# Redesigning a two-helix minibinder against a bacterial toxin, one variant at a time

The target is a toxin protein from bacteria, possibly one domain of a longer chain.

Target sequence: MARLDAYPLVRVTWHDAYTLGNNEWRDLDDIKDEPCVVYSVGYWLKRKRSRHLVLIQSCADDEQVDNVLLIPMGMVKKVERLRIPHKPRKAR

The site pairs a greasy patch with a strongly basic rim. W44, V10, V79 and M73 supply most of the patch, with P8, A6 and Y7 beside it. K46, R47, K48, R49, R51, K77, K78 and R81 supply the positive charge.

The starting binder has 63 residues: a short N-terminal stretch, helix 1, a loop, then helix 2. Both helices touch the target.

Starting binder sequence: NYSPAQQRQYNADLERFLKAFDKKFEGEDDEPEESAKFLDLFMLFLEAFQQGKIDAFLAKYFN

Modelled complex:
Amino acid sequence: MARLDAYPLVRVTWHDAYTLGNNEWRDLDDIKDEPCVVYSVGYWLKRKRSRHLVLIQSCADDEQVDNVLLIPMGMVKKVERLRIPHKPRKAR
Amino acid sequence: NYSPAQQRQYNADLERFLKAFDKKFEGEDDEPEESAKFLDLFMLFLEAFQQGKIDAFLAKYFN
């Protein structure tokens, strides 16, 4: 695998699945269909024939990766390419 | 938000795009250049879907 920072850095806006309530019985008519909007940041890696976006959010010495997020492409609403600032003080 | 009908159309158009990409770029490695190409085309796909121009987008980039 090439160095992680050679991959595009993005922010993905997507809708995630979520659980309604904690151990609570509901009437079927009380189930509300509201999206869980998520913003995720990471390095974008294209996998052949995948139906998920792969965002790699952590890397140790470019050999091991952590916090690998797989986002179903069908749930993606927006993608923004990000630039890492030259100076380390910029917040994004 | 997409309506249920819009979501179904999005999913159908997404499958058309993904199959076209995989066919055109079959055999390329999972390298940073491939990821950047896919990202660029995916962002254009999202834009084309929102504008109702998926057929034109697919013809332009995958014909």

Nothing here was measured: the structures are models, and each outcome is a computed estimate of binding based on how the model scored the interface. Each variant was built on the running best, meaning the best design up to that point.

## Variant 1: Y10F + L39K

This pair was predicted to be strongly deleterious, so the starting design remained the running best. Y10, on helix 1, had packed on target G74 and hydrogen-bonded through its side chain to the backbone of M73 and V76. L39, on helix 2, had sat among P8, V10, W44 and R81. The variant gave no reliable pose, so its contacts can't be read. Phenylalanine lacks the hydroxyl, and lysine puts charge in a greasy spot near R81; either may have hurt.

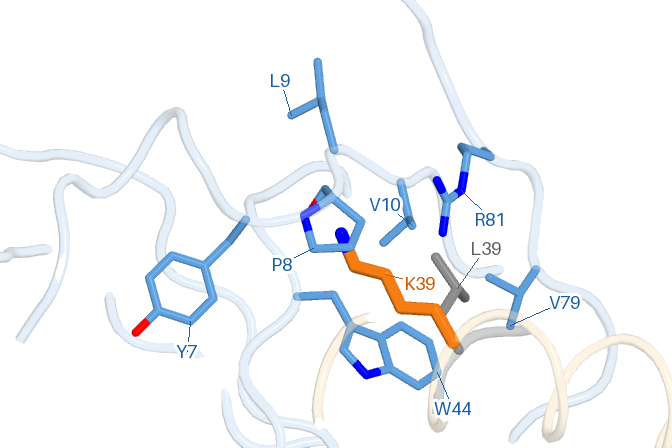
L39K laid onto the earlier design's pose, near target residues P8, V10, W44 and R81, with the old side chain gray, the new one orange and the target blue. In every panel, a dashed line is a polar contact in that particular model; a bond that most other predictions lack is treated as absent in the text.

## Variant 2: E15R + F42W

The calculation disfavored this double mutant, and it was not kept. On helix 1, E15 had formed a salt bridge with target R51; R15 made no lasting contact, plausibly because like charges repel. On helix 2, W42 still packed on W44 and V76 but exchanged V79 for M73. The D40 salt bridge with R81 also disappeared. The two mutations can't be separated here.

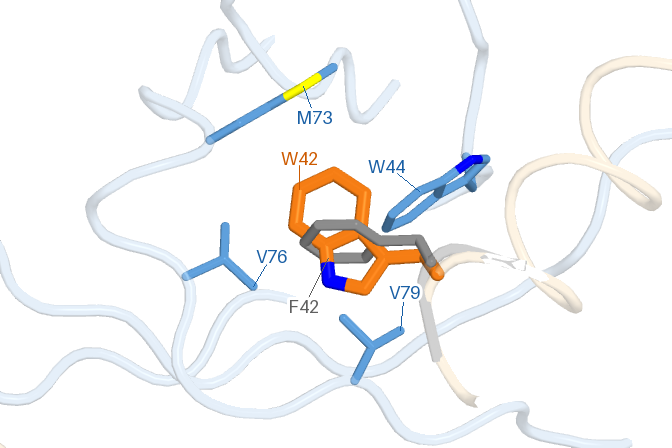
F42W, with target residues W44, M73, V76 and V79.

## Variant 3: E31Q + P32V

Predicted affinity increased, and both mutations were carried forward. They sit at the start of helix 2. E31 had hardly met the target, whereas Q31's side chain hydrogen-bonded to Y7 and to the backbone of K46. V32 kept the packing of P32 on A6 and Y7 but lost A2. Nearby, E34 gained a salt bridge with K48. The new polar contacts may explain the gain, though Q7 lost its hydrogen bond to K77.

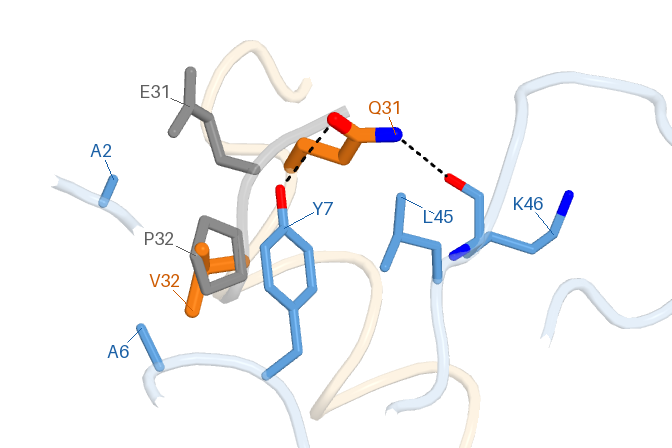
P32V and E31Q, with target residues A2, A6, Y7, L45 and K46.

## Variant 4: Y2W + E28D + F42L + M43I

Together these four were predicted to be neutral, and the running best stayed in place. W2 packed on K77 as Y2 had, and D28 kept the backbone hydrogen bond to K48. L42 held only W44, losing V76 and V79, while I43 had little left of M43's packing on V79. Q7 regained its hydrogen bond to K77, which may have offset the smaller side chains.

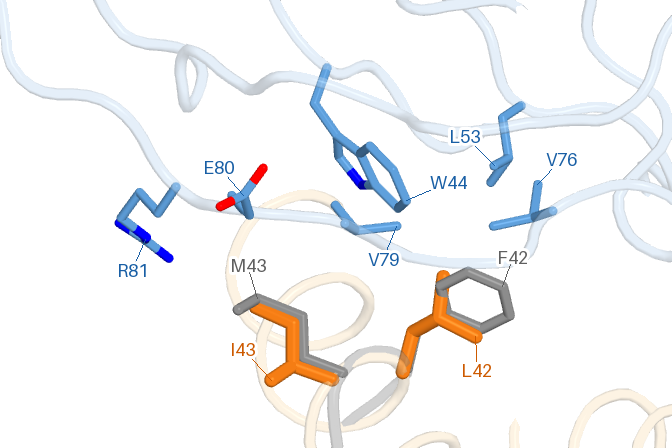
F42L and M43I, with target residues W44, V76, V79 and R81 among those drawn.

## Variant 5: Y10M + E15A + D22F + L39E

This was a far poorer predicted binder, and it was dropped. No trustworthy pose emerged. What was at stake is clear from the running best: Y10's hydrogen bonds, the E15 salt bridge with R51, the D22 salt bridge with K46, and L39's greasy packing. The set removed two acids facing a basic rim and put a charge where L39 had met W44 and V10, a poor match on general grounds.

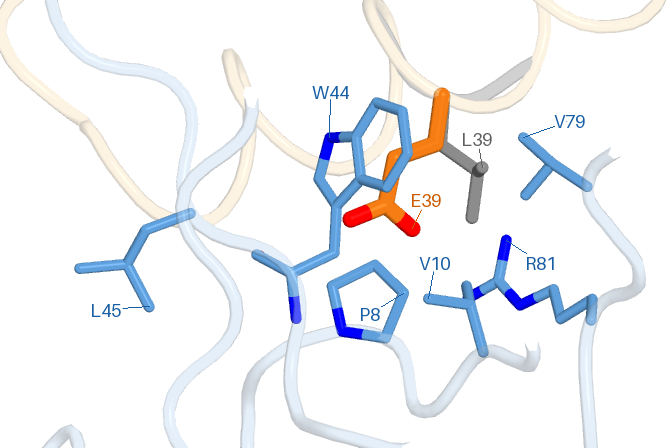
L39E laid onto the earlier design's pose, with target residues P8, V10, W44, V79 and R81.

## Variant 6: D22Y + V32L + E34W + F38D

The model predicted much weaker binding, so nothing was carried forward. Again there was no dependable pose. Before the change, D22 and E34 had made salt bridges with K46 and K48, V32 had packed on A6 and Y7, and F38 had covered W44, K46 and M73. Placing an aspartate against W44 and M73 is a likely contributor, but the four can't be told apart.

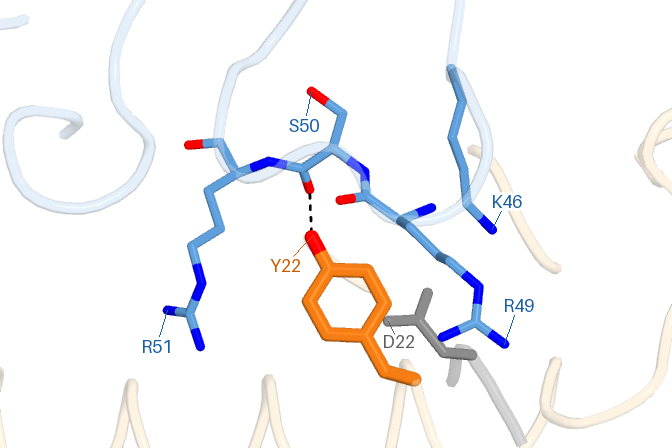
D22Y, with target residues K46, R49, S50 and R51.

## Variant 7: Y10R + E26A

Predicted affinity decreased sharply, and the running best stood. Here the binder settled in a different pose: R10's side chain hydrogen-bonded to the backbone of target Y39, away from the original site, and A26 only grazed P85. E26, in the loop, had made little contact with K48 beforehand. Adding a positive charge near the basic rim may have discouraged the original placement.

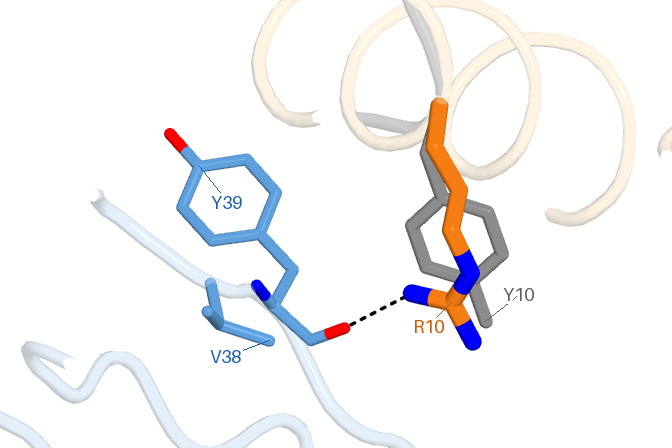
Y10R, with the old binder laid onto the new pose, and target residues V38 and Y39.

## Variant 8: V32N + F42W

This pair was predicted to weaken binding and was set aside. N32 still packed on A6 and Y7, and even reached A2, so lost contact doesn't explain the result; its polarity beside A6 might. W42 again traded V79 for M73, as it had alongside E15R. M43 lost its packing on V79, and Y10 its hydrogen bond to the backbone of M73.

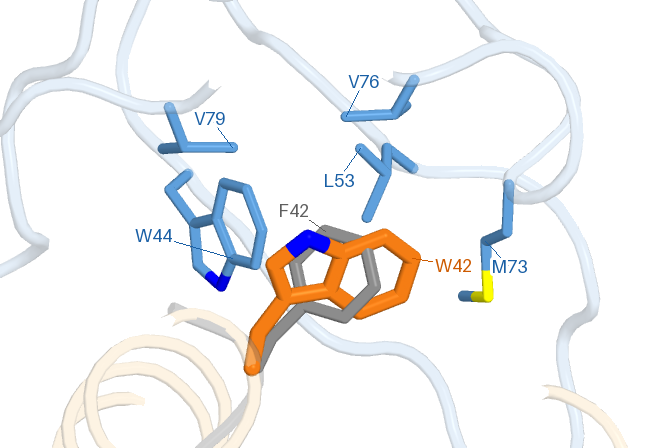
F42W, with target residues W44, L53, M73, V76 and V79.

## Variant 9: Q7H + A36Q

The calculation strongly disfavored this combination, which was discarded. Q7, on helix 1, had hydrogen-bonded through its side chain to the backbone of G74. A36, on helix 2, had only brushed P8. With no confident placement of the variant, the cause is open; losing the Q7 bond, or adding a larger polar group near P8, could each have contributed.

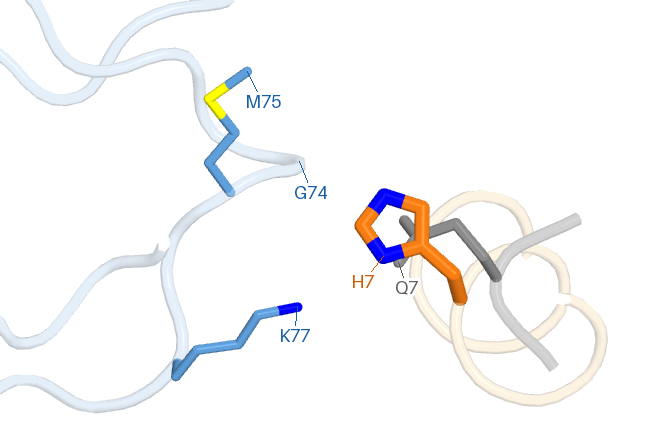
Q7H, with target residues G74, M75 and K77.

## Variant 10: Q7H + L39Y

Binding was again predicted to be much weaker, and the running best was unchanged. This time the pose was readable. H7 lost the bond to G74 and merely skimmed K77. Y39 kept V10, W44 and R81, added V79 and a side-chain hydrogen bond to the backbone of R81, but gave up P8. The D40 salt bridge with R81 broke, perhaps because the bulkier tyrosine disturbed its surroundings.

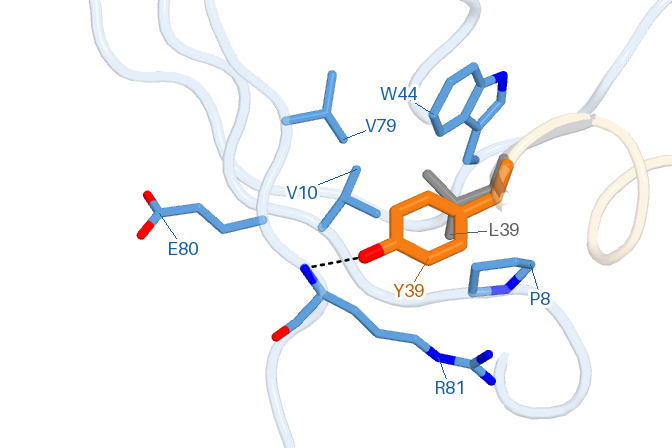
L39Y, with target residues P8, V10, W44, V79, E80 and R81.

## Variant 11: L14I + F21I + E34A + F38W

This set was predicted to be highly deleterious and was rejected. W38 kept F38's contacts with W44, K46 and M73. The losses lay elsewhere: I14 hardly reached M73, I21 no longer packed on K46, and A34 gave up the salt bridge with K48. Backbone hydrogen bonds from F25 and E28 to K48 also vanished. Weaker engagement of the basic rim is a reasonable reading.

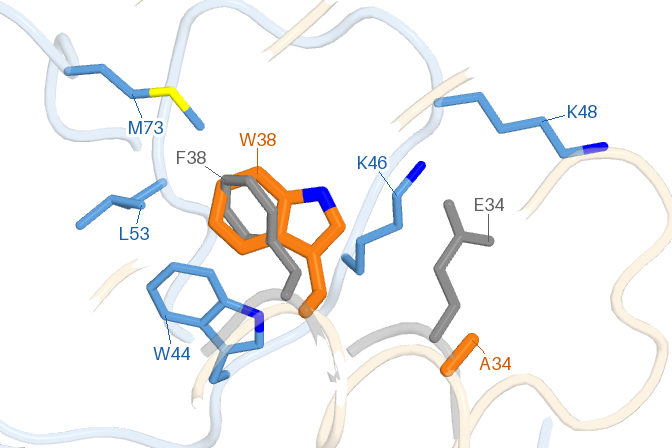
F38W and E34A, with target residues W44, K46, K48, L53 and M73.

## Variant 12: Y2A + F38L + M43A + L46Y

The result was a much poorer predicted binder, and none of the four was retained. They had no reliable pose. In the running best, Y2 packed on K77, F38 on W44, K46 and M73, M43 on V79, and L46 on K78. Three of the changes shrank a side chain, so lost greasy surface is a plausible cause.

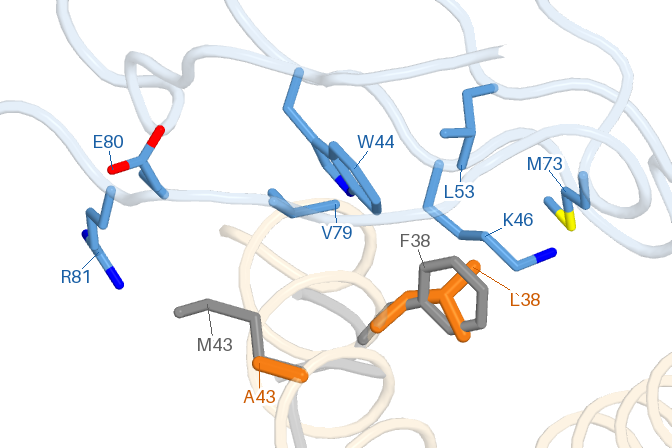
F38L and M43A laid onto the earlier design's pose, with target residues W44, M73, V79 and R81 among those drawn.

## Variant 13: A36I + M43E

This pair was favored by the calculation and became the running best. I36 packed on P8, which A36 had barely met. E43 exchanged M43's packing on V79 for a salt bridge with R81, a natural match of charges. Q7 also regained its hydrogen bond to K77, while Y10 lost the one to the backbone of M73. The credit can't be divided between the two mutations.

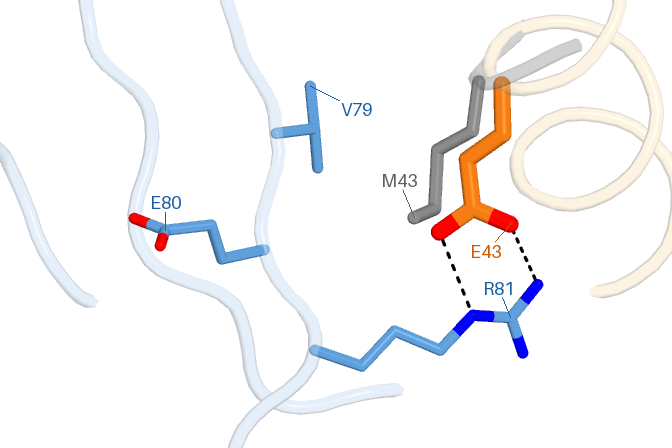
M43E, with target residues V79, E80 and R81.

## Variant 14: L18M + D30S + Q31E + E34F

Binding was predicted to strengthen, and all four mutations were kept. M18 repeated L18's packing on R51 and M73, and neither D30 nor S30 held the target. E31, restoring the starting residue, hydrogen-bonded to Y7 and formed a salt bridge with R47. F34 gave up E34's salt bridge with K48 but packed across K46, R47 and K48. An acid facing R47 and a broad aromatic over the lysines may both have helped.

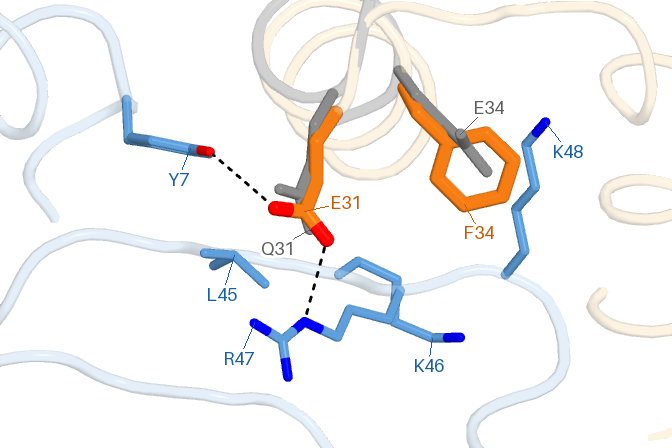
Q31E and E34F, with target residues Y7, L45, K46, R47 and K48.

## Variant 15: Y2L + E26I + F34N + L39E

Predicted affinity fell steeply, so the running best held. No confident pose was found. The mutations put at risk Y2's packing on K77, F34's cover over K46, R47 and K48, and L39's place among P8, W44, V79 and R81. As before, a charged E39 would suit that greasy pocket badly, though it was never tested alone.

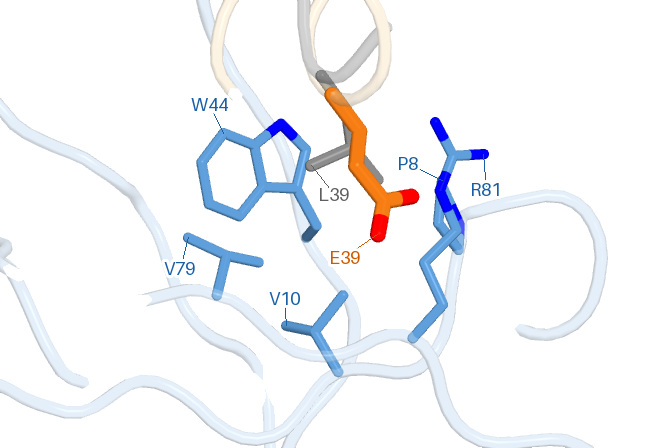
L39E laid onto the earlier design's pose, with target residues P8, V10, W44, V79 and R81.

## Variant 16: N1Q + N11D + M18A + F34L

These four made a poorer predicted binder and were not adopted. Q1 and D11 stayed at the margins, as N1 and N11 had. A18 kept R51 but lost M73, and L34 kept K48 but lost K46 and R47. Smaller side chains covering less of the target fit the decline.

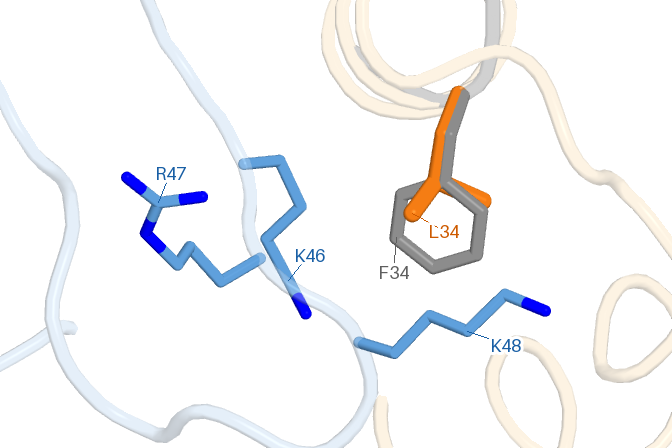
F34L, with target residues K46, R47 and K48.

## The final design

The best design was therefore the one from variant 14, predicted to bind far better than the start. It differs by L18M, D30S, P32V, E34F, A36I and M43E.

Final binder sequence: NYSPAQQRQYNADLERFMKAFDKKFEGEDSEVEFSIKFLDLFELFLEAFQQGKIDAFLAKYFN

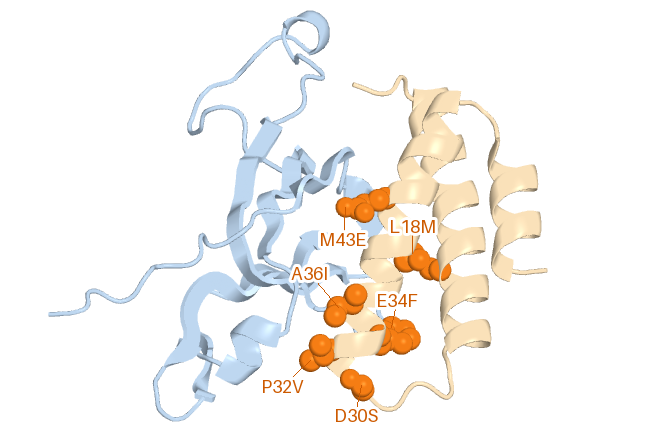
The whole final complex, with the target pale blue, the binder pale orange and the side chains that differ from the start shown as orange spheres.

## What this target wants from a binder

The predictions favor a greasy center on helix 2. L39 and F38 face the W44 patch, and every set that replaced either one scored far worse, including sets with L39Y or F38W that kept much of the contact. F42 belongs there too: tryptophan appeared in two weaker pairs, while leucine appeared in a neutral set. V32 and I36 extend the greasy surface over A6, Y7 and P8.

Around that center, the predictions favor acids facing the basic rim: E15 and D22 toward R51, E31 toward R47, and D40 and E43 toward R81. Position 34 is an exception, where phenylalanine lying over K46, R47 and K48 came with a gain, and leucine or asparagine with losses.

On helix 1, Q7 and Y10 offer side-chain hydrogen bonds to the target's backbone, and all sets altering them did far worse. M18 supplies greasy reach to M73.

What to avoid, on this evidence, is charge at position 39 or 38, a basic residue at 10 or 15, and trimming side chains that cover the patch or the rim. Most of these mutations were tested in groups, so each lesson is a lead to test singly, not a settled rule.